Nanobody side chains at a mixed polar and hydrophobic site on a COG2929-family protein

The target is a COG2929-family protein from a hydrothermal vent metagenome, and the binder is a nanobody (VHH). The site poses a mixed chemical problem. Phenylalanines and isoleucines offer greasy surface, but acidic residues (Asp2, Glu37, Glu66) and lysines (Lys31, Lys71) sit among them, and the strands also present backbone polar groups. A binder must cover the first without stranding the others. All structures and binding changes described here are computational predictions that no measurement has confirmed, so whether any of these designs binds is unknown. Residues are numbered sequentially along each chain as shown.

Target sequence: MDFEWDENKNKENIKNRNLDFKDVIPVFFDKNAVSYEDDRFHYPDGQRIIIIGESNNRLLYVAYAEIAEGKIIRIISARKAVKQDIQRYQRGY

Starting nanobody, the first parent: EVQLVESGGGLVQAGGSLRLSCVASGIGARLYWAAWYRQPPGNERDWVATIVASVTNYADSVKGRFTVSRDNAKNTLYLQMNSLEPEDTATYYCWDNTRRIWGQGTLVTVSS

The predicted pose of the binder on its target:
């Protein structure tokens, strides 16, 4: 098992965005996905990373962190990609 | 600034094995999303393998022969290459997708 998340955060994500974290997982298998560090805020328990990639014919924007010394991906939030995210994905950067 | 340095390339006979290393150095040099690419002589740079945490993906041409792994304590990405073929001859590059940084490359030559 390589993924985890806070179930209350997932419930909020489902309610507010109609997007279950279980359906986000394929993004991490998209070889064309792009990533960058999320430096907007200081996070005392680790660096958050943004990944933009495809799941079930949808392009998603996902915030995650690595935990357990890089063995587990913790999904923090997810949403549909917006125009700027789509452009990053199409360019590859 | 983070820098990537590959090592472990060389001349090997077909059927042989090599292990490549890519060391990330500098402040904050943690590899989150990393990949190996290769550039055969006279050709474009081709994707080989990607690792994100424990999730790995491979190009079809190397599946079952190559293994990518990561040692976070050493900020090091590895590529174990087994059952090497002459078609694997290329300069191999480490790619940090998160920071958009390439290494300098390490040459692998596979002779028949």
């Amino acid at each position: 098992m390589d993924f985890e998340w806070d179930e209350n955060k997932n419930k909020e994500n489902i309610k507010n965005r109609n997007l279950d974290f279980k359906d986000v997982i394929p993004v991490f298998f998209d070889k064309n996905a792009v990533s960058y560090e999320d430096d907007r805020f200081h996070y005392p328990d680790g660096q958050r990373i943004i990944i933009i990639g495809e799941s079930n014919n949808r392009l998603l924007y996902v915030a995650y962190a690595e935990i357990a010394e890089g063995k587990i991906i913790r999904i923090i939030s997810a949403r549909k990609a917006v125009k700027q995210d789509i452009q990053r994905y199409q360019r590859g950067y | 600034e983070v820098q990537l340095v590959e090592s472990g390339g060389g001349l090997v006979q077909a059927g042989g094995s090599l292990r490549l290393s890519c060391v990330a150095s500098g402040i904050g040099a943690r590899l989150y999303w990393a990949a190996w690419y290769r550039q055969p002589p006279g050709n474009e740079r081709d994707w080989v393998a990607t690792i994100v945490a424990s999730v790995t993906n491979y190009a079809d041409s190397v599946k079952g022969r190559f293994t990518v792994s990561r040692d976070n304590a050493k900020n090091t990405l590895y590529l174990q290459m087994n059952s090497l073929e002459p078609e694997d001859t290329a300069t191999y590059y480490c790619w940090d997708n998160t920071r958009r940084i390439w290494g300098q490359g390490t040459l692998v030559t596979v002779s028949s």

The first variant carries Tyr32Gln in CDR1 and Thr98Tyr in CDR3. In the parent, Tyr32 packs against target Gln47, Ile49 and Glu66, while Thr98 hydrogen-bonds to target Ser35 and packs on Tyr36. After Tyr32Gln and Thr98Tyr, the binder is predicted to bind far more loosely, and the parent stands. The model gives no dependable placement for either new side chain. Glutamine has no aromatic ring to cover Ile49, and tyrosine is much bulkier than threonine; either could contribute.

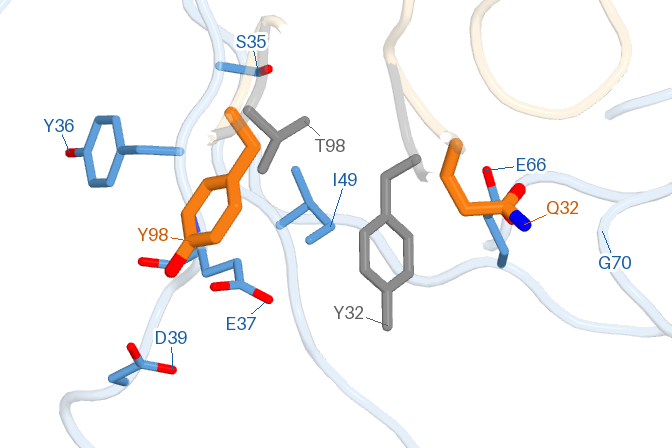
Tyr32Gln and Thr98Tyr laid onto the parent's pose, near target Ser35, Tyr36, Ile49 and Glu66, with the old side chains gray, the new ones orange and the target's residues blue. Dashes in these pictures mark polar contacts in a single prediction; some don't hold up in repeat predictions, and the text doesn't count them.

The next variant combines Thr98Val with Arg99Tyr, both in CDR3. Thr98 makes the Ser35 and Tyr36 contacts just described, and Arg99 forms a salt bridge with target Glu37. The pair Thr98Val and Arg99Tyr appears strongly detrimental to predicted binding, so the parent is kept. No trustworthy contacts can be read for the new residues. Tyrosine cannot supply the positive charge that faces Glu37, a plausible part of the loss.

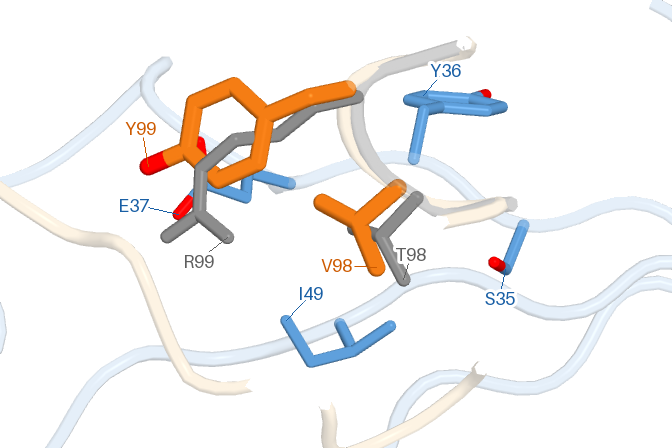
Thr98Val and Arg99Tyr laid onto the parent's pose, near target Ser35, Tyr36, Glu37 and Ile49.

Tyr32His is then paired with Asn97Gln in CDR3. Tyr32 covers Gln47, Ile49 and Glu66; the Asn97 side chain hydrogen-bonds to both the backbone and the side chain of target Ser35. The short version for Tyr32His with Asn97Gln: much worse predicted binding, and no change of parent. The modelled interface is too uncertain to assign new contacts. Histidine's ring is smaller than tyrosine's and glutamine is longer than asparagine, so either mismatch may matter.

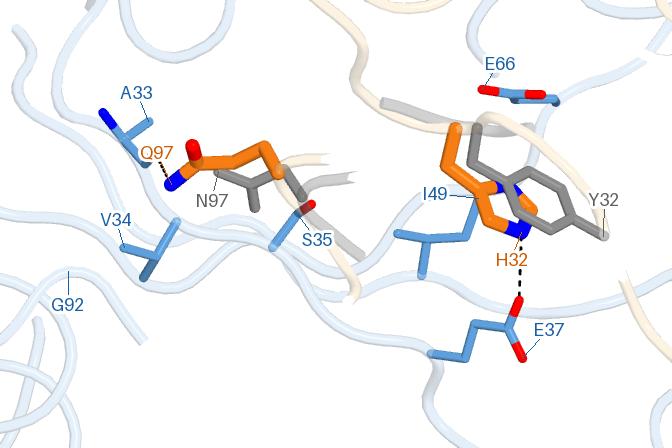
Tyr32His and Asn97Gln near target Ser35, Ile49 and Glu66.

Arg99Gln alters the salt bridge to target Glu37 on its own. If the binder undergoes Arg99Gln, its complex with the target is predicted to form far less readily, and the parent remains in place. Gln99 has no well-defined position in the model. Because this mutation stands alone, the loss belongs to it: glutamine is polar but uncharged, which probably leaves Glu37 without its ionic partner.

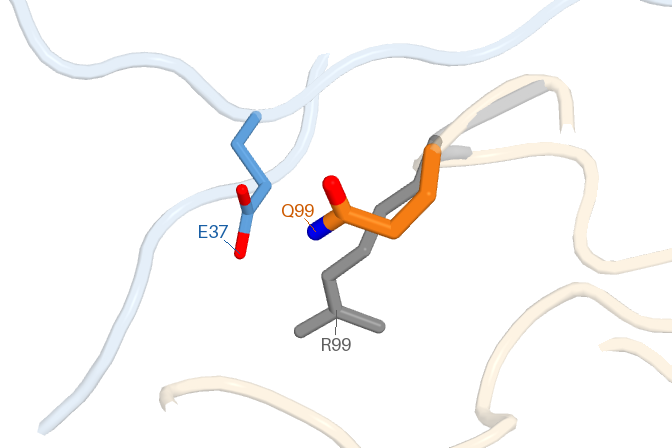
Arg99Gln laid onto the parent's pose, near target Glu37.

Ala53Leu is another single mutation, in CDR2. Ala53 sits close to the target, hydrogen-bonding through its own backbone to Glu66 and packing on Glu66 and Ile73. After Ala53Leu, the binder is expected to bind far more loosely, so alanine stays. The model does not settle on contacts for Leu53. The likeliest reason is size, since leucine needs room that a close backbone contact may not leave.

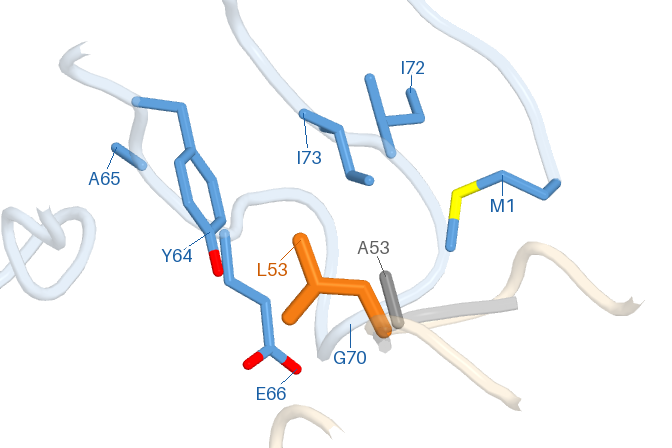
Ala53Leu near target Glu66, Ile72 and Ile73.

Asn57Tyr changes the far end of CDR2, where the Asn57 side chain hydrogen-bonds to the backbone of target Phe29. Asn57Tyr appears strongly detrimental to predicted binding, and the parent is unchanged. Tyr57 cannot be placed with confidence. An added ring might seem suited to a phenylalanine neighbor, but its bulk probably does not fit where the small asparagine sits.

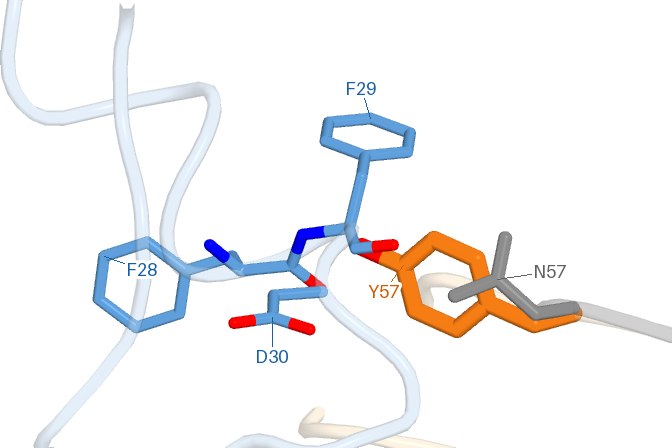
Asn57Tyr laid onto the parent's pose, near target Phe28, Phe29 and Asp30.

Tyr32Gln returns, now with Arg100His in CDR3. Tyr32 has its usual packing over Gln47, Ile49 and Glu66, while the Arg100 side chain hydrogen-bonds to the backbone of target Gly92 and packs on Tyr93. The short version for Tyr32Gln with Arg100His: much worse predicted binding, with the parent retained. Neither replacement yields a reliable set of contacts. Loss of the Tyr32 ring is a reasonable suspect, but the pair does not isolate it.

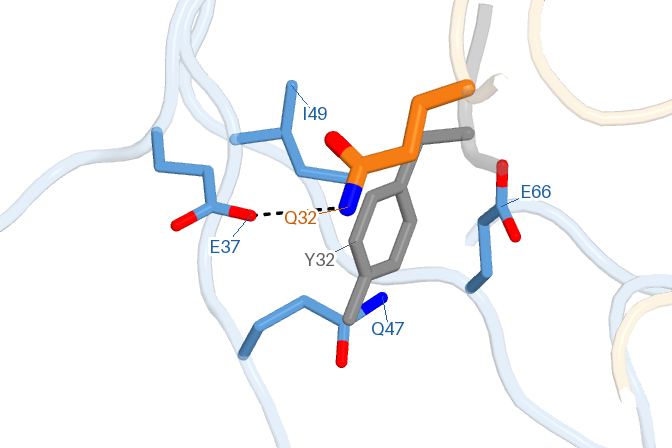
Tyr32Gln near target Gln47, Ile49 and Glu66.

Tyr32Ile with Arg100Ile puts a branched aliphatic side chain at both of those positions, replacing the Tyr32 packing and the Arg100 contacts with Gly92 and Tyr93. If the binder undergoes Tyr32Ile and Arg100Ile, its complex with the target is expected to form far less readily, so neither is carried forward. The new contacts stay unresolved. Isoleucine is greasy enough for Ile49 but offers nothing polar to Gln47 or Glu66, which may be part of the problem.

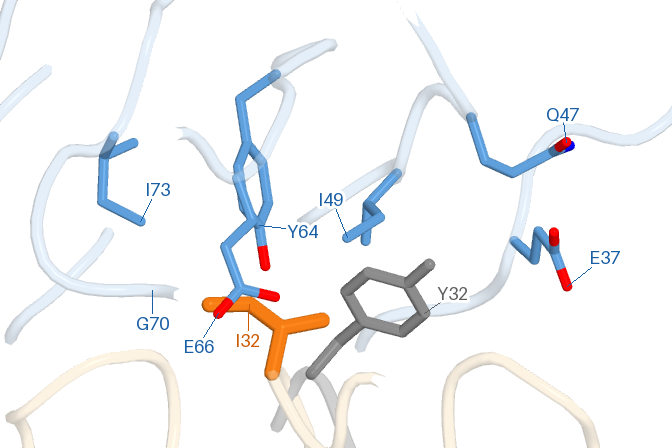
Tyr32Ile near target Gln47, Ile49, Glu66 and Ile73.

Thr98Ser and Arg100Lys are both conservative changes, the first keeping a hydroxyl and the second a positive charge. They replace the Thr98 contacts with Ser35 and Tyr36 and the Arg100 contacts with Gly92 and Tyr93. After Thr98Ser and Arg100Lys, the binder is predicted to bind far more loosely, and the parent holds. No dependable pose emerges, and the contacts do not explain why such mild changes should cost so much.

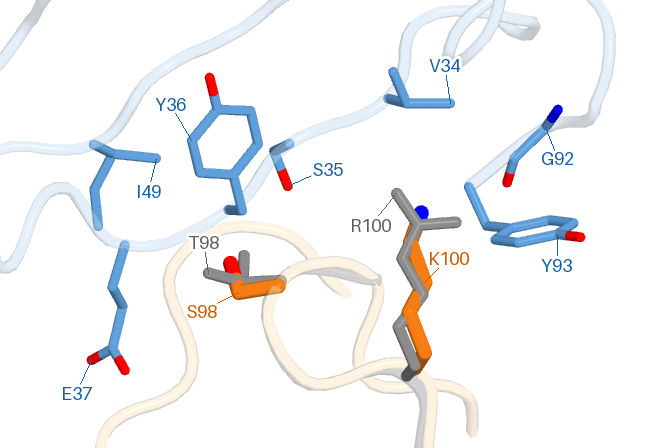
Thr98Ser and Arg100Lys laid onto the parent's pose, near target Ser35, Tyr36, Gly92 and Tyr93.

Tyr32Ile is next joined by Val55Ile in CDR2. Tyr32 packs as before, and Val55 packs on target Phe3 and Phe29. The combination of Tyr32Ile and Val55Ile appears strongly detrimental to predicted binding, leaving the parent as it was. Again the model commits to no new contacts. Val55Ile adds only one carbon, so the lost aromatic ring at position 32 is the more natural suspect, though not a proven one.

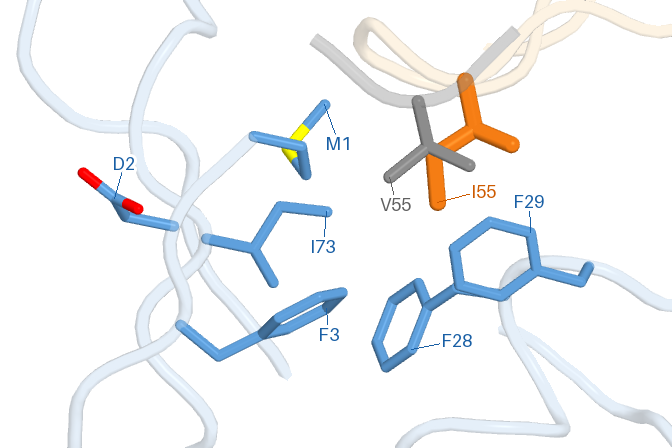
Val55Ile near target Phe3, Phe28, Phe29 and Ile73.

Tyr32Arg changes position 32 by itself, replacing the ring that lies over Gln47, Ile49 and Glu66 with a long, positively charged chain. The short version for Tyr32Arg: much worse predicted binding, and tyrosine stays. Arg32 has no confident placement. A positive charge near Glu66 might look attractive, but it apparently does not make up for the tyrosine ring.

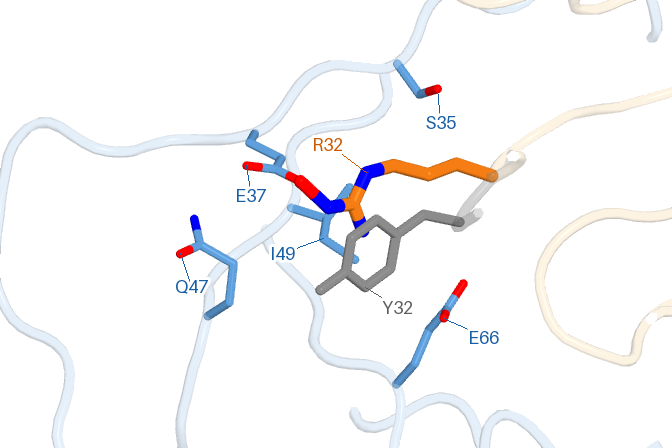
Tyr32Arg near target Gln47, Ile49 and Glu66.

Trp33Tyr exchanges one CDR1 aromatic for another. Trp33 packs on target Ala33, Ser35 and Ile51. If the binder undergoes Trp33Tyr, its complex with the target is predicted to form more readily, and Tyr33 enters the parent. Tyr33 keeps all three packing contacts and adds a side-chain hydrogen bond to the backbone of target Asp30. Nearby, Ala53 loses its backbone hydrogen bond to Glu66, and Asn57 trades its hydrogen bond for packing on Phe29. The gain probably reflects tyrosine's hydroxyl, which adds polarity without giving up the ring.

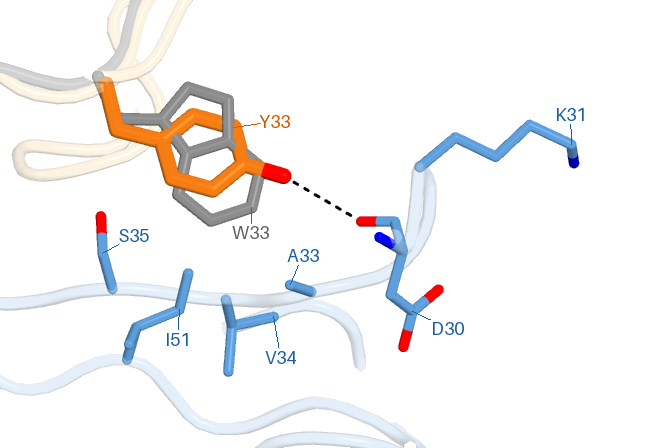
Trp33Tyr near target Asp30, Ala33, Ser35 and Ile51.

On this new parent, Ala34Thr in CDR1 is combined with Arg100Gln. Ala34 has no steady target contact. Arg100 now hydrogen-bonds to the backbone of target Ser35 and packs on Tyr93, but lies near the like charge of target Arg88. After Ala34Thr and Arg100Gln, the binder is predicted to bind more tightly, and both mutations are carried forward. Thr34 still makes no steady contact, and Gln100 keeps only the Tyr93 packing. Elsewhere, Ala53 regains its backbone hydrogen bond to Glu66 and Val55 also packs on Ile73. Relief of charge repulsion may help, but the two mutations cannot be separated here.

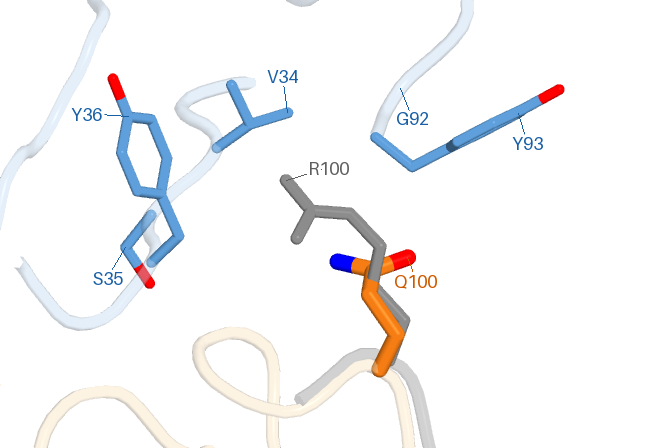
Arg100Gln near target Ser35, Gly92 and Tyr93.

Gln100Arg restores the earlier arginine, together with Ser54Gly in CDR2. Gln100 packs on Tyr93; the Ser54 side chain hydrogen-bonds to target Asp2 and to the backbone of Lys71, and also packs on Lys71. The pair Ser54Gly and Gln100Arg appears inconsequential for predicted binding, and the parent keeps Ser54 and Gln100. Gly54 retains a backbone-to-backbone hydrogen bond with Lys71, while Arg100 packs on Val34 and Tyr93 and hydrogen-bonds to the backbone of Gly92. Gains at Arg100 may offset the lost serine contacts. The result also leaves doubt that removing the arginine's charge was what helped before.

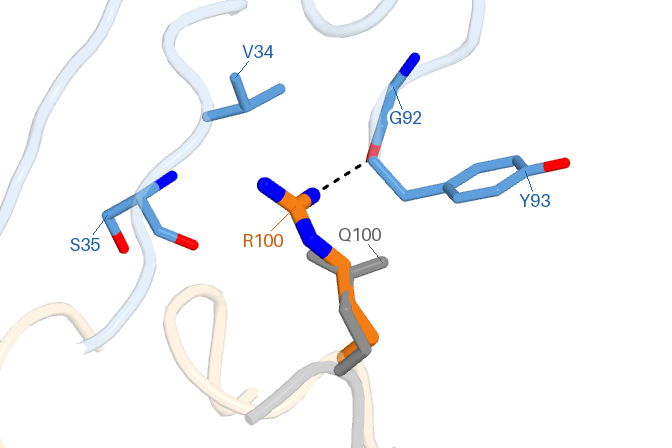
Gln100Arg near target Val34, Gly92 and Tyr93.

Thr98Val appears again, this time with Gln100Arg. In the current parent, Thr98 hydrogen-bonds to Ser35 through both backbone and side chain and packs on Tyr36 and Ile49; Gln100 packs on Tyr93. The short version for Thr98Val with Gln100Arg: no real change in predicted binding, so neither is adopted. Val98 packs on Tyr36 and Glu37 but loses the Ser35 hydrogen bonds, while Arg100 again reaches the Gly92 backbone and Tyr93. The new arginine contact may compensate for the lost ones.

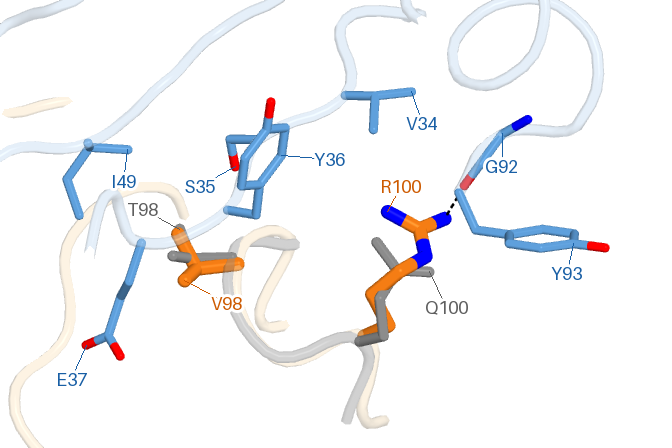
Thr98Val and Gln100Arg near target Ser35, Tyr36, Gly92 and Tyr93.

Tyr32Val is paired with Asn57Trp. Tyr32 still packs on Gln47, Ile49 and Glu66, whereas Asn57 now makes only marginal contact with Phe29. If the binder undergoes Tyr32Val and Asn57Trp, its complex with the target is expected to form far less readily, and the parent is unchanged. The model supports no definite new contacts. Valine lacks the tyrosine ring, and tryptophan is far bulkier than asparagine; the pair leaves their shares open.

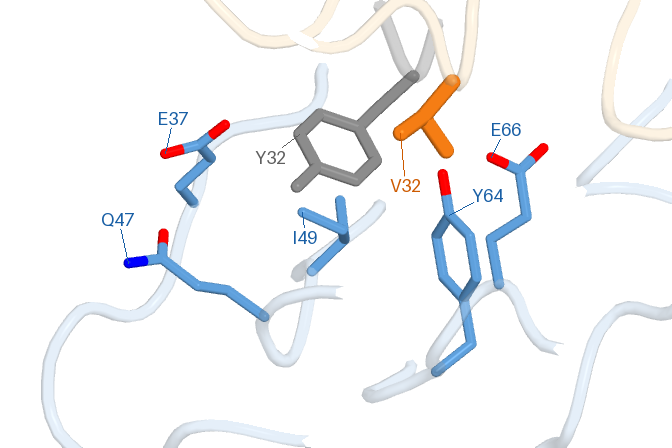
Tyr32Val near target Gln47, Ile49 and Glu66.

The overall best design is therefore the parent carrying Trp33Tyr, Ala34Thr and Arg100Gln, with predicted binding far better than that of the starting nanobody.

Final nanobody: EVQLVESGGGLVQAGGSLRLSCVASGIGARLYYTAWYRQPPGNERDWVATIVASVTNYADSVKGRFTVSRDNAKNTLYLQMNSLEPEDTATYYCWDNTRQIWGQGTLVTVSS

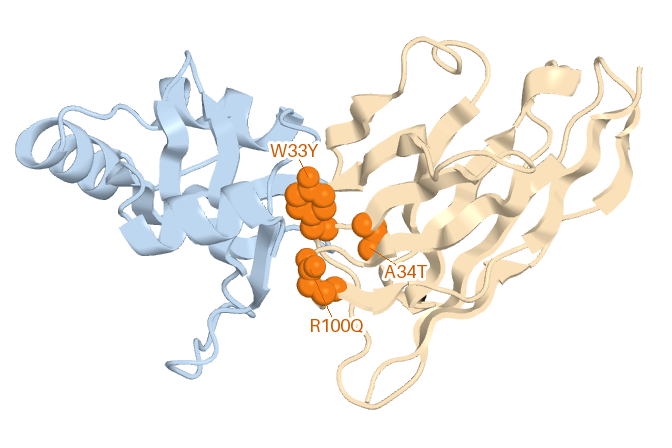
The whole final complex, with the target pale blue, the binder pale orange and the side chains that differ from the start as orange spheres.

Taken together, the predictions favor a binder that matches each part of this site separately. Position 32 wants tyrosine over Gln47, Ile49 and Glu66: arginine fares badly there alone, as do glutamine, histidine, isoleucine and valine in combinations. Position 33 favors an aromatic ring with a hydroxyl, to cover Ala33, Ser35 and Ile51 while reaching the Asp30 backbone. Position 99 wants a positive charge for Glu37, and uncharged glutamine is a poor substitute. In CDR2, position 53 should stay small beside Glu66 and Ile73, and tyrosine at position 57 is best avoided near Phe29. Val55 suits the greasy patch of Phe3, Phe29 and Ile73, though its one replacement was never tried alone. Asn97, which bonds to Ser35, is likewise worth keeping, with the same doubt. Positions 54, 98 and 100 look more forgiving, since glycine, valine and arginine are tolerated there in pairs, but other pairs that alter 98 or 100 fare badly. The main things to avoid are losing the ring at 32, losing the charge at 99 and adding bulk at 53 or 57.